User: A methionine on a helix stands out amid the hydrophobic side chains of this site. The target is a KaiC-like domain-containing protein from a Desulfurococcaceae archaeon, possibly a single domain of it, and the binder is a nanobody.

Target: MRVISDLRELMEVVYGRDVVLVVISRTGVPEARVLQKTLRRIEEKSRGLVTTVMFLSEELKNDTVTISLFFKGVEVVRQDGIFGNEKKDYEALKWTISSVLNSRGVETPF

Starting nanobody: QVQLVESGGGLVQAGGSLRLSCAASGSISGVLVRGWYRQAPGKQRELVAAILSGGGTLYADSVKGRFTLSRDNAKNTVYLQMNSLKPEDTAVYYCNVLKGREYWGQGTQVTVSS

Predicted complex (target, then binder):
């Protein structure tokens, strides 16, 4: 899991991998801290199928987090906010990722 | 496929305002970034402002407080409101969409006279 504050680096990750889970948040939002652990777990359990990245910027004017799944550079799922519980957030994201990837012919190791 | 058309550039005196428009054709769902770049003669193209997935906006330090991005989803259009313009804002402004690949408009000239 990478933490990025540069937009060009974010674009390079999203282009460079087939499956990217992106969290976009202002710096210091409590939900983003919860998601760091969740993202590490998703990347580990997916055995590298899902690349995870957190884009943090002080310049964003919104205190909610945005979670987006990109498949081949296109956002296929977007979710605003989280439950705020690592287990619930992990299970919800795992289910969503599996559902979307399976519908596109990609098997997940979850 | 996405096609982008910029409009709203022109000549303006320092301290003035302009509003650039970028109309997109084709589907823009699933876009990571919509934004504006600019390029002055002999310089590299630089980011001016961007809207990210989820609606968050970013601005270059040189334009913060003066430029504002907004969008009209019904018209598939992004706007760049440029206030308190300075001669150093003179450039060709390009709109950009990142959806699986980069899409660029043809550019619109903004010239700010002192």
């Amino acid at each position: 899991m990478r933490v990025i504050s540069d937009l060009r680096e974010l674009m390079e990750v999203v282009y460079g991998r087939d499956v990217v889970l992106v969290v976009i948040s202002r710096t210091g939002v409590p939900e983003a801290r919860v998601l760091q652990k969740t993202l590490r777990r998703i990347e580990e359990k997916s055995r590298g199928l899902v690349t995870t990245v957190m884009f943090l910027s002080e310049e964003l004017k919104n205190d909610t987090v945005t979670i987006s799944l990109f498949f081949k550079g296109v956002e296929v799922v977007r979710q605003d906010g989280i439950f705020g519980n690592e287990k619930k957030d992990y299970e919800a994201l795992k289910w969503t990722i599996s559902s979307v990837l399976n519908s596109r012919g990609v098997e997940t190791p979850f | 496929q996405v096609q982008l058309v910029e409009s709203g550039g022109g000549l303006v005196q320092a301290g003035g305002s302009l509003r650039l428009s970028c109309a997109a054709s084709g589907s823009i769902s699933g876009v990571l970034v919509r934004g504006w770049y600019r390029q002055a003669p002999g310089k590299q193209r630089e980011l001016v402002a961007a809207i990210l997935s989820g609606g968050g906006t970013l601005y270059a330090d040189s334009v913060k407080g003066r430029f504002t991005l907004s969008r009209d989803n019904a018209k598939n259009t992004v706007y760049l409101q440029m206030n308190s313009l300075k001669p150093e804002d003179t450039a060709v402004y390009y709109c950009n969409v990142l959806k699986g690949r980069e899409y660029w408009g043809q550019g619109t000239q903004v010239t700010v006279s002192s």

How do they meet?

Expert: None of these binders has been made or assayed, so every structure and binding effect is a prediction. Numbering is sequential along each chain, with no antibody scheme.

That methionine is the target's Met11, touched by the binder's Leu32 in CDR1 and Leu98 and Glu102 in CDR3. Nearby, target Leu7 meets binder Val33, Leu47, Leu52 and Leu58. CDR2 also reaches the target's strands and the loop carrying Glu59 and Leu60.

User: What happens with L52V and G56N, both in CDR2?

Expert: This candidate is predicted to bind more tightly and becomes the working design. The shorter Val52 keeps leucine's contact with target Ile24 but gives up Leu7 and Phe55. Where glycine only grazes target Leu60, Asn56 rests against it and hydrogen-bonds to the backbone and side chain of Asn62. The added grip on that loop may outweigh the lost packing, though neither change is isolated.

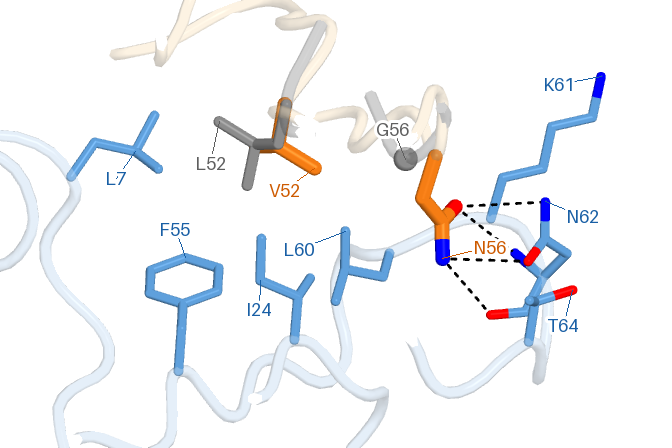
L52V and G56N, with old side chains gray, new ones orange, and target residues including Ile24, Leu60 and Asn62 blue. Each close-up shows one of several predicted models, with close polar atoms joined by dashes; the text counts only contacts that most of the models share.

User: And S53T, in the same loop?

Expert: The calculation favors it, so it joins the working design. Threonine keeps serine's hydrogen bond to target Glu75, adds one to Arg78 and touches Phe70. Its combination of hydroxyl and methyl groups plausibly suits a strand surface where charged and aromatic side chains sit together.

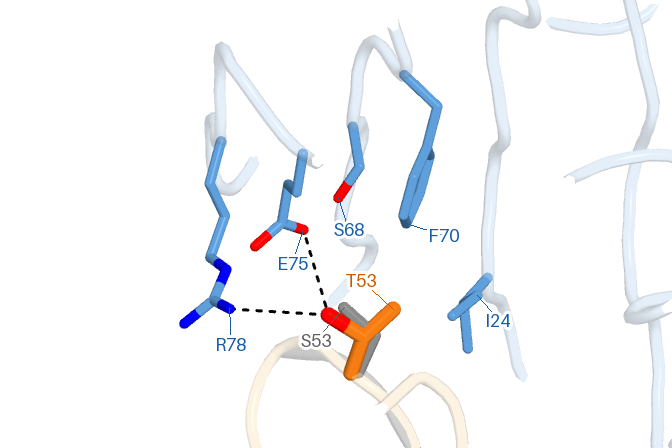
S53T beside target Phe70, Glu75 and Arg78.

User: What about V33L in CDR1 with L98F in CDR3?

Expert: The pair is predicted to bind much more weakly and is dropped. Binder residue 33 touches target Leu7 either way, while Phe98 keeps target Met11 and trades Leu7 for Tyr15. Binder Leu58 picks up target Leu7, but other contacts go: binder Leu32 with target Tyr15, binder Glu102 with target Arg8, and the backbone hydrogen bond between binder Tyr59 and target Glu59. The extra bulk may shift how the nanobody sits.

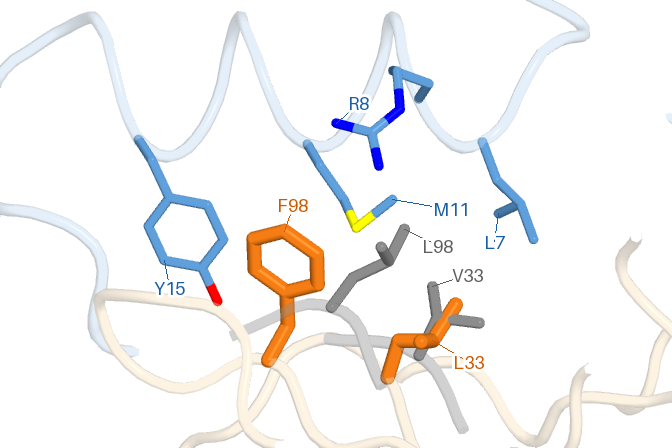
V33L and L98F with target Leu7, Arg8, Met11 and Tyr15.

User: How do L58N in CDR2 and K99Y in CDR3 fare?

Expert: They are strongly disfavored by the calculation. In the working design, Leu58 lies against target Glu59 and Leu60, and Lys99 just brushes target Tyr15. No reliable bound arrangement emerges for the candidate, so its contacts are unknown. Swapping a packing leucine for a polar amide is a plausible cost, but the tyrosine could contribute.

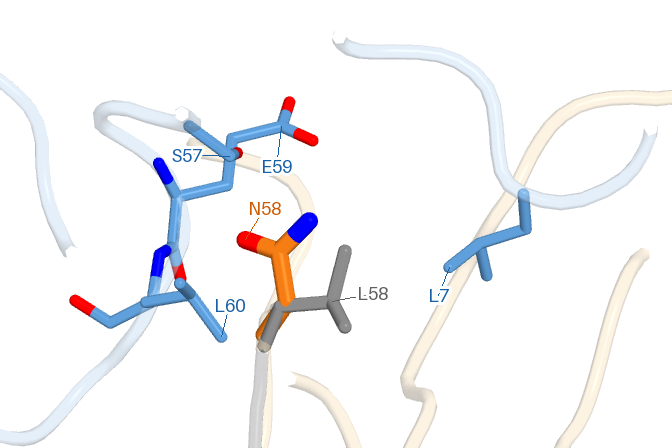
L58N overlaid on the working design's pose, near target Glu59 and Leu60.

User: Suppose CDR2 takes V52M and N56Y, and CDR3 takes L98W and R101G.

Expert: That makes a far poorer predicted binder, with no dependable placement on the target. Larger side chains replace binder Val52 at target Ile24, binder Asn56 at the target's Leu60 and Asn62, and binder Leu98 at target Leu7 and Met11. The binder's Arg101 has little contact to lose. Crowding and the loss of asparagine's hydrogen bonding are reasonable suspects.

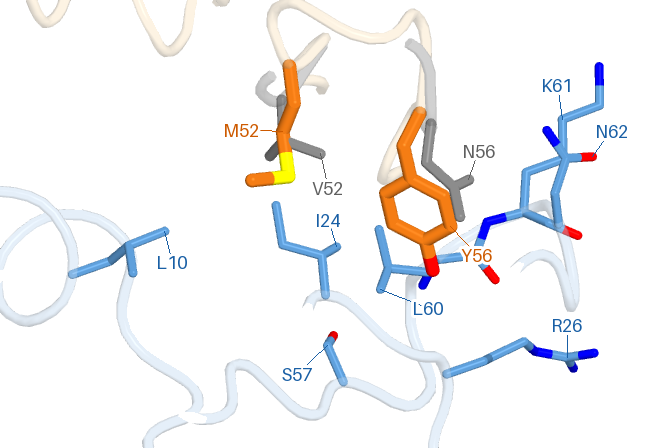
V52M and N56Y superimposed on the working design's pose, with target Ile24, Leu60 and Asn62.

User: What do L58K and Y59R do in CDR2?

Expert: Predicted binding is much weaker, and the working design stands. Its Leu58 contacts target Glu59 and Leu60, while its Tyr59 pairs backbones with target Glu59 and leans on Lys61. Positive charges might seem attractive near a glutamate, but that lysine could repel them, and the leucine and ring surfaces are gone. The candidate's structure is too uncertain to confirm this.

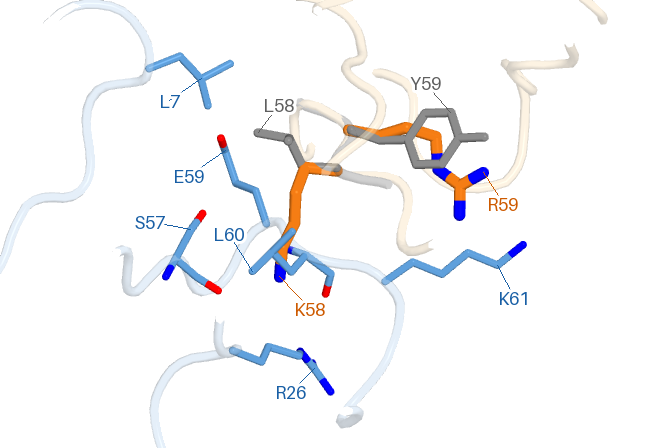
L58K and Y59R placed on the working design's pose, beside target Glu59, Leu60 and Lys61.

User: And T53S in CDR2 with E102Q in CDR3?

Expert: The calculation strongly disfavors them and gives no trustworthy complex. Serine undoes the favored threonine that meets target Phe70, Glu75 and Arg78. The working design's Glu102 touches target Met11 and forms a salt bridge with Arg8, which neutral glutamine cannot make. Both losses may matter.

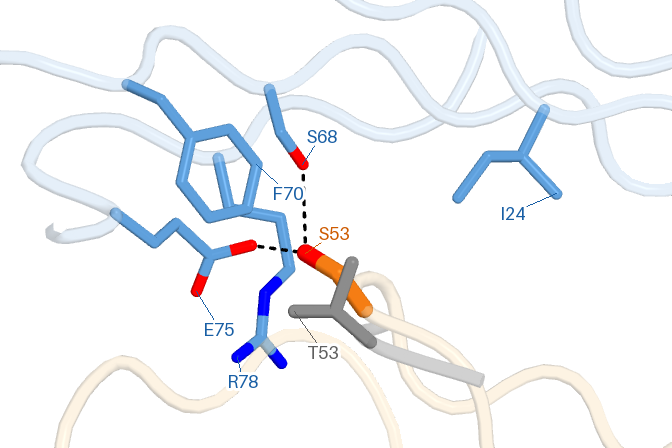
T53S with target Phe70, Glu75 and Arg78.

User: What does L98F do by itself?

Expert: It is predicted to bind much more weakly and is set aside. The ring again keeps target Met11 and exchanges Leu7 for Tyr15. Binder Gly30 gains a backbone hydrogen bond to target Glu75, and binder Val33 and Leu58 gain helix contacts. However, binder Glu102 leaves target Arg8 and Met11, and binder Tyr59 loses its backbone bond. In these surroundings, phenylalanine alone appears to force a costly rearrangement.

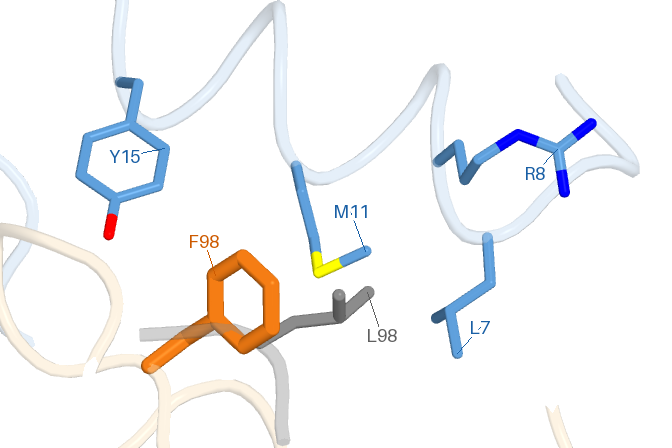
L98F among target Leu7, Arg8, Met11 and Tyr15.

User: How about V52P and Y59F in CDR2, plus L98R and E102L in CDR3?

Expert: This is a much poorer predicted binder, and its position is unresolved. Arginine brings charge to where binder Leu98 covers target Leu7 and Met11, and Leu102 cannot form the salt bridge to target Arg8. Proline may distort the binder's backbone opposite target Ile24, while Phe59 removes a hydroxyl from the ring beside target Lys61. Their effects cannot be separated.

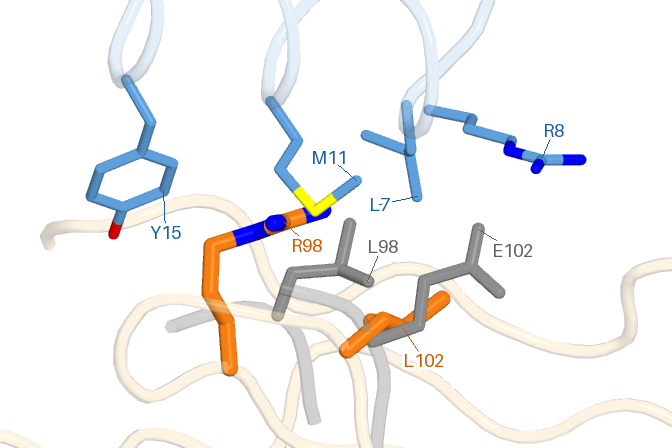
L98R and E102L overlaid on the working design's pose, with target Leu7, Arg8 and Met11.

User: What of T53E, Y59N, G100N and R101F, across those same loops?

Expert: They are heavily disfavored by the calculation, with no clear docking. Replacing binder Thr53 with glutamate puts an acid near target Glu75, where repulsion could outweigh any attraction to Arg78. Binder Asn59 lacks the ring that rests on target Lys61. The original Gly100 and Arg101 only skim the target helix, so contacts say little about those changes.

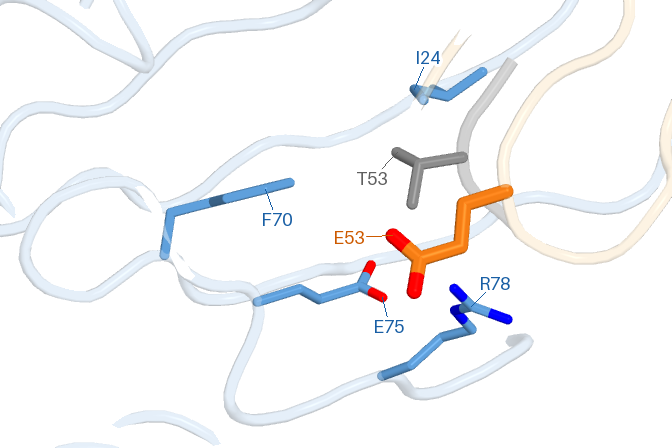
T53E set on the working design's pose, near target Phe70, Glu75 and Arg78.

User: And E102Q alone?

Expert: It is predicted to bind more weakly, so the working design keeps glutamate. Glutamine still touches target Met11 but loses both the packing and the salt bridge with Arg8. A new hydrogen bond from binder Asn56 to the backbone of target Lys61 apparently does not compensate, suggesting that the charge pair is useful in this design.

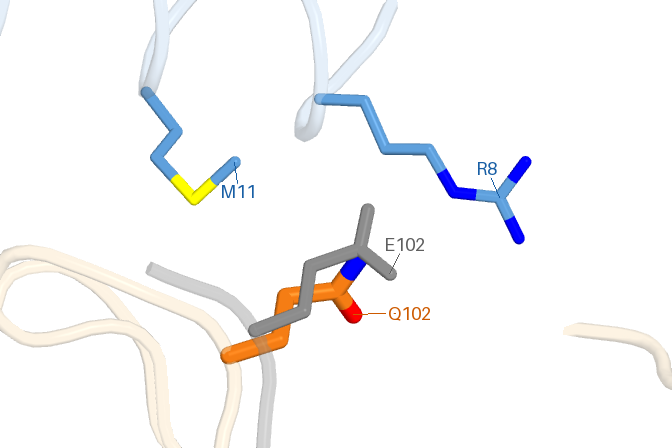
E102Q beside target Arg8 and Met11.

User: What comes of L32Y, G54Y, Y59E and R101V, spanning all three CDRs?

Expert: The result is a far poorer predicted binder without a credible bound structure. Binder Leu32 nestles among target Leu10, Met11, Val14, Tyr15 and Phe70, a hydrophobic pocket that may not admit a larger, hydroxyl-bearing ring. Y59E also puts an acid near the target's own Glu59. Binder Gly54 and Arg101 make only glancing contacts, though replacing glycine could strain its loop.

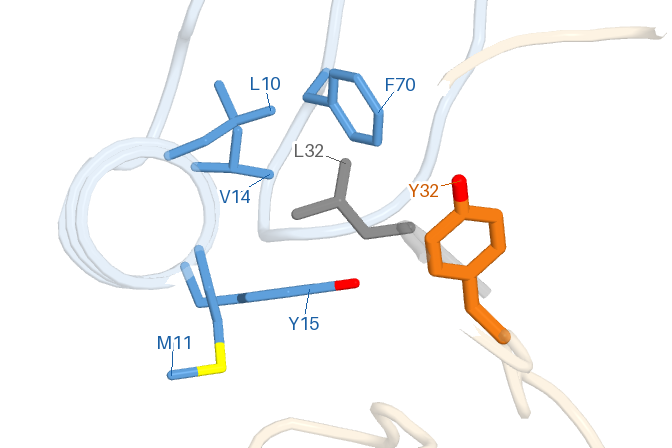
L32Y superimposed on the working design's pose, among target Leu10, Met11, Val14, Tyr15 and Phe70.

User: Consider N56R and Y59D in CDR2, with G100V and E102G in CDR3.

Expert: Much weaker binding is predicted, and the new contacts cannot be assigned. The binder loses the amide that bonds to target Asn62, the ring against Lys61 and the acid paired with Arg8. Valine may also restrict CDR3 near target Tyr15. Any of these could contribute.

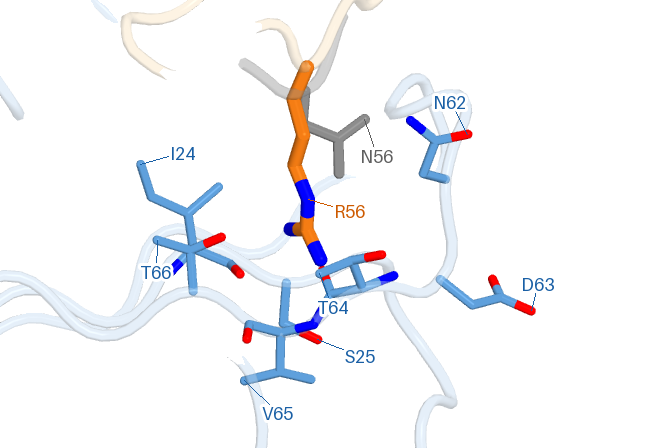
N56R placed on the working design's pose, near target Asn62, Thr64 and Thr66.

User: What if V33L in CDR1 accompanies T53V, N56K and Y59R in CDR2?

Expert: The calculation strongly disfavors the set and leaves its placement uncertain. Binder Val53 has threonine's shape but no hydroxyl for target Glu75 and Arg78. Lysine and arginine replace the binder's amide and ring along the target loop, adding positive charge near its Lys61. Those are plausible costs, and the effect of binder Leu33 near target Leu7 is unknown.

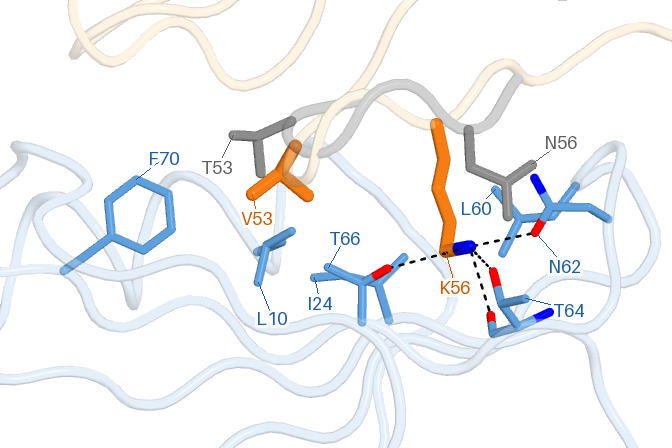
T53V and N56K with target Leu60, Asn62 and Phe70.

User: And N56G in CDR2 with E102D in CDR3?

Expert: This candidate is predicted to bind far more weakly, with no settled orientation. Returning to glycine removes the side chain that reaches target Leu60 and Asn62. Aspartate preserves the charge of binder Glu102 but is shorter, so it might reach target Arg8 and Met11 less well.

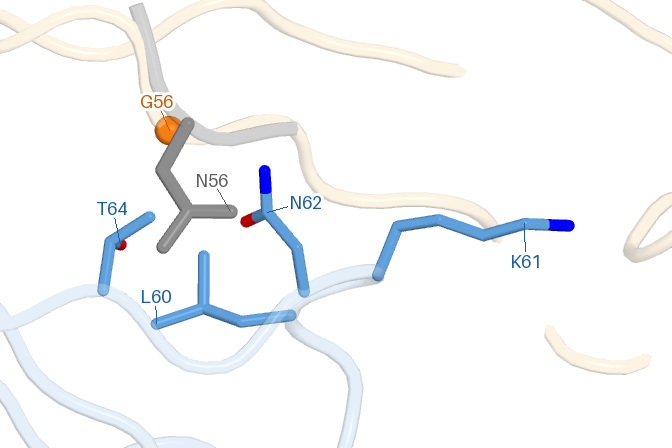
N56G beside target Leu60, Lys61, Asn62 and Thr64.

User: How do G54T, T57A and Y59R in CDR2 fare alongside E102K?

Expert: They give a much poorer predicted binder whose contacts are unreliable. Binder Lys102 would face target Arg8 with like charge, and Arg59 would do the same at target Lys61. The original Thr57 bonds to target Lys61 through its backbone, which alanine could in principle preserve. Binder Thr54 adds bulk near target Thr66 and Arg78. Repulsion is a possible explanation.

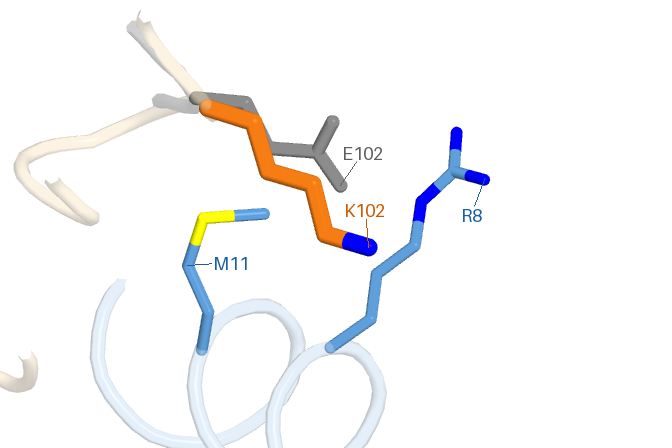
E102K overlaid on the working design's pose, with target Arg8 and Met11.

User: What about V33L in CDR1 with L98F, K99R and E102Q in CDR3?

Expert: This candidate is predicted to bind much more tightly and becomes the working design. Binder Leu33 keeps target Leu7 and adds Met11. Phe98 leaves target Leu7 and spreads across Met11, Val14, Tyr15 and Gly73. Arg99 lies against target Val74, whereas lysine only brushes Tyr15. Gln102 retains target Met11 without the Arg8 salt bridge.

Elsewhere, binder Gly30 and Asn56 gain hydrogen bonds to the backbones of target Glu75 and Lys61, respectively, and binder Leu58 reaches target Leu7. Binder Leu32 loses target Tyr15, and binder Tyr59 loses its backbone bond.

L98F, with or without V33L, and E102Q are disfavored in their earlier settings, so the changes seem to depend on one another. Arg99 may help seat CDR3 where the ring fits, but no candidate isolates it.

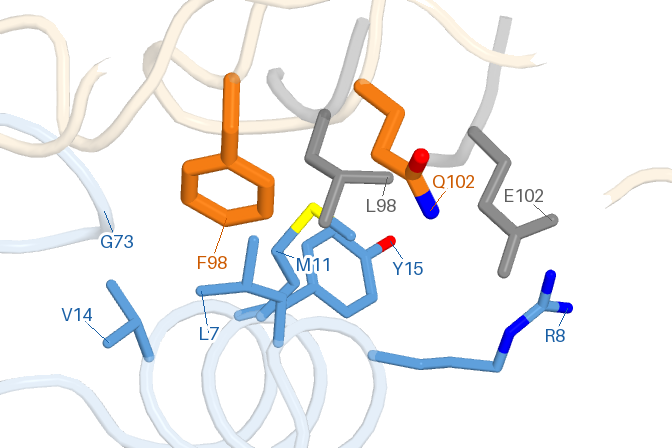
L98F and E102Q with target Arg8, Met11, Val14, Tyr15 and Gly73.

User: What do V52Q and T53M do in CDR2?

Expert: They are strongly disfavored by the calculation and are not kept. Glutamine puts a polar group where binder Val52 meets target Ile24, and methionine removes the hydroxyl that binder Thr53 offers target Glu75. Both look mismatched, though there is no dependable structure to show it.

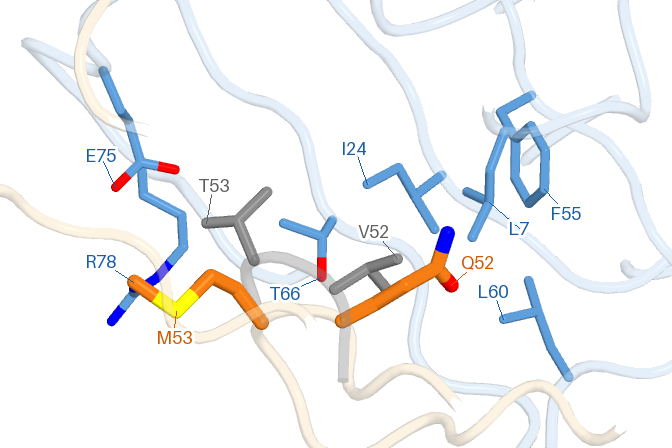
V52Q and T53M set on the working design's pose, near target Ile24, Glu75 and Arg78.

User: Which design comes out best overall?

Expert: The one carrying V33L, L52V, S53T, G56N, L98F, K99R and E102Q. It is a far better predicted binder than the start, with a confidently modelled interface.

Its sequence: QVQLVESGGGLVQAGGSLRLSCAASGSISGVLLRGWYRQAPGKQRELVAAIVTGGNTLYADSVKGRFTLSRDNAKNTVYLQMNSLKPEDTAVYYCNVFRGRQYWGQGTQVTVSS

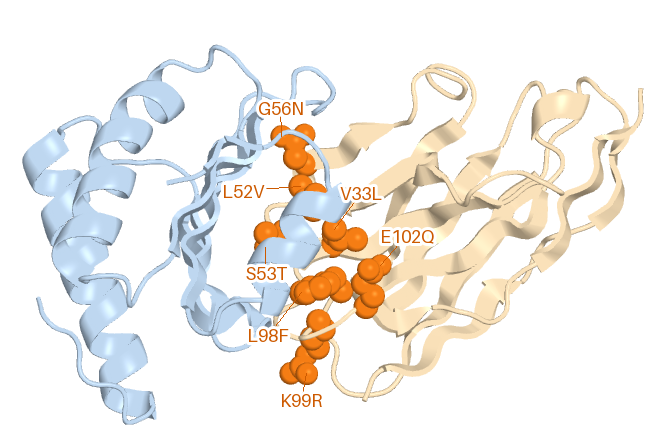
The whole final complex, with the target pale blue, the binder pale orange and side chains that differ from the start as orange spheres.

User: What does this target want from a binder?

Expert: The predictions favor hydrophobic cover for the target helix around Leu7 and Met11, supplied by binder leucines 32, 33, 47 and 58. In CDR2, they favor a compact nonpolar residue at 52 against target Ile24, threonine at 53 for target Glu75, and asparagine at 56 for the target loop around Asn62. Binder Gly30, Thr57 and Gly100 add backbone hydrogen bonds, and framework Lys64 pairs with target Glu59.

CDR3 is best judged as a unit. With binder Leu98, glutamate is preferred at 102, while Phe98 is favored only in the company of Leu33, Arg99 and Gln102.

The predictions argue against bulky replacements at binder positions 32, 52 and 56, a polar residue at 58, replacing Tyr59, losing the hydroxyl at 53, and introducing like charges opposite the target's. Those cautions come from grouped changes, so each remains tentative.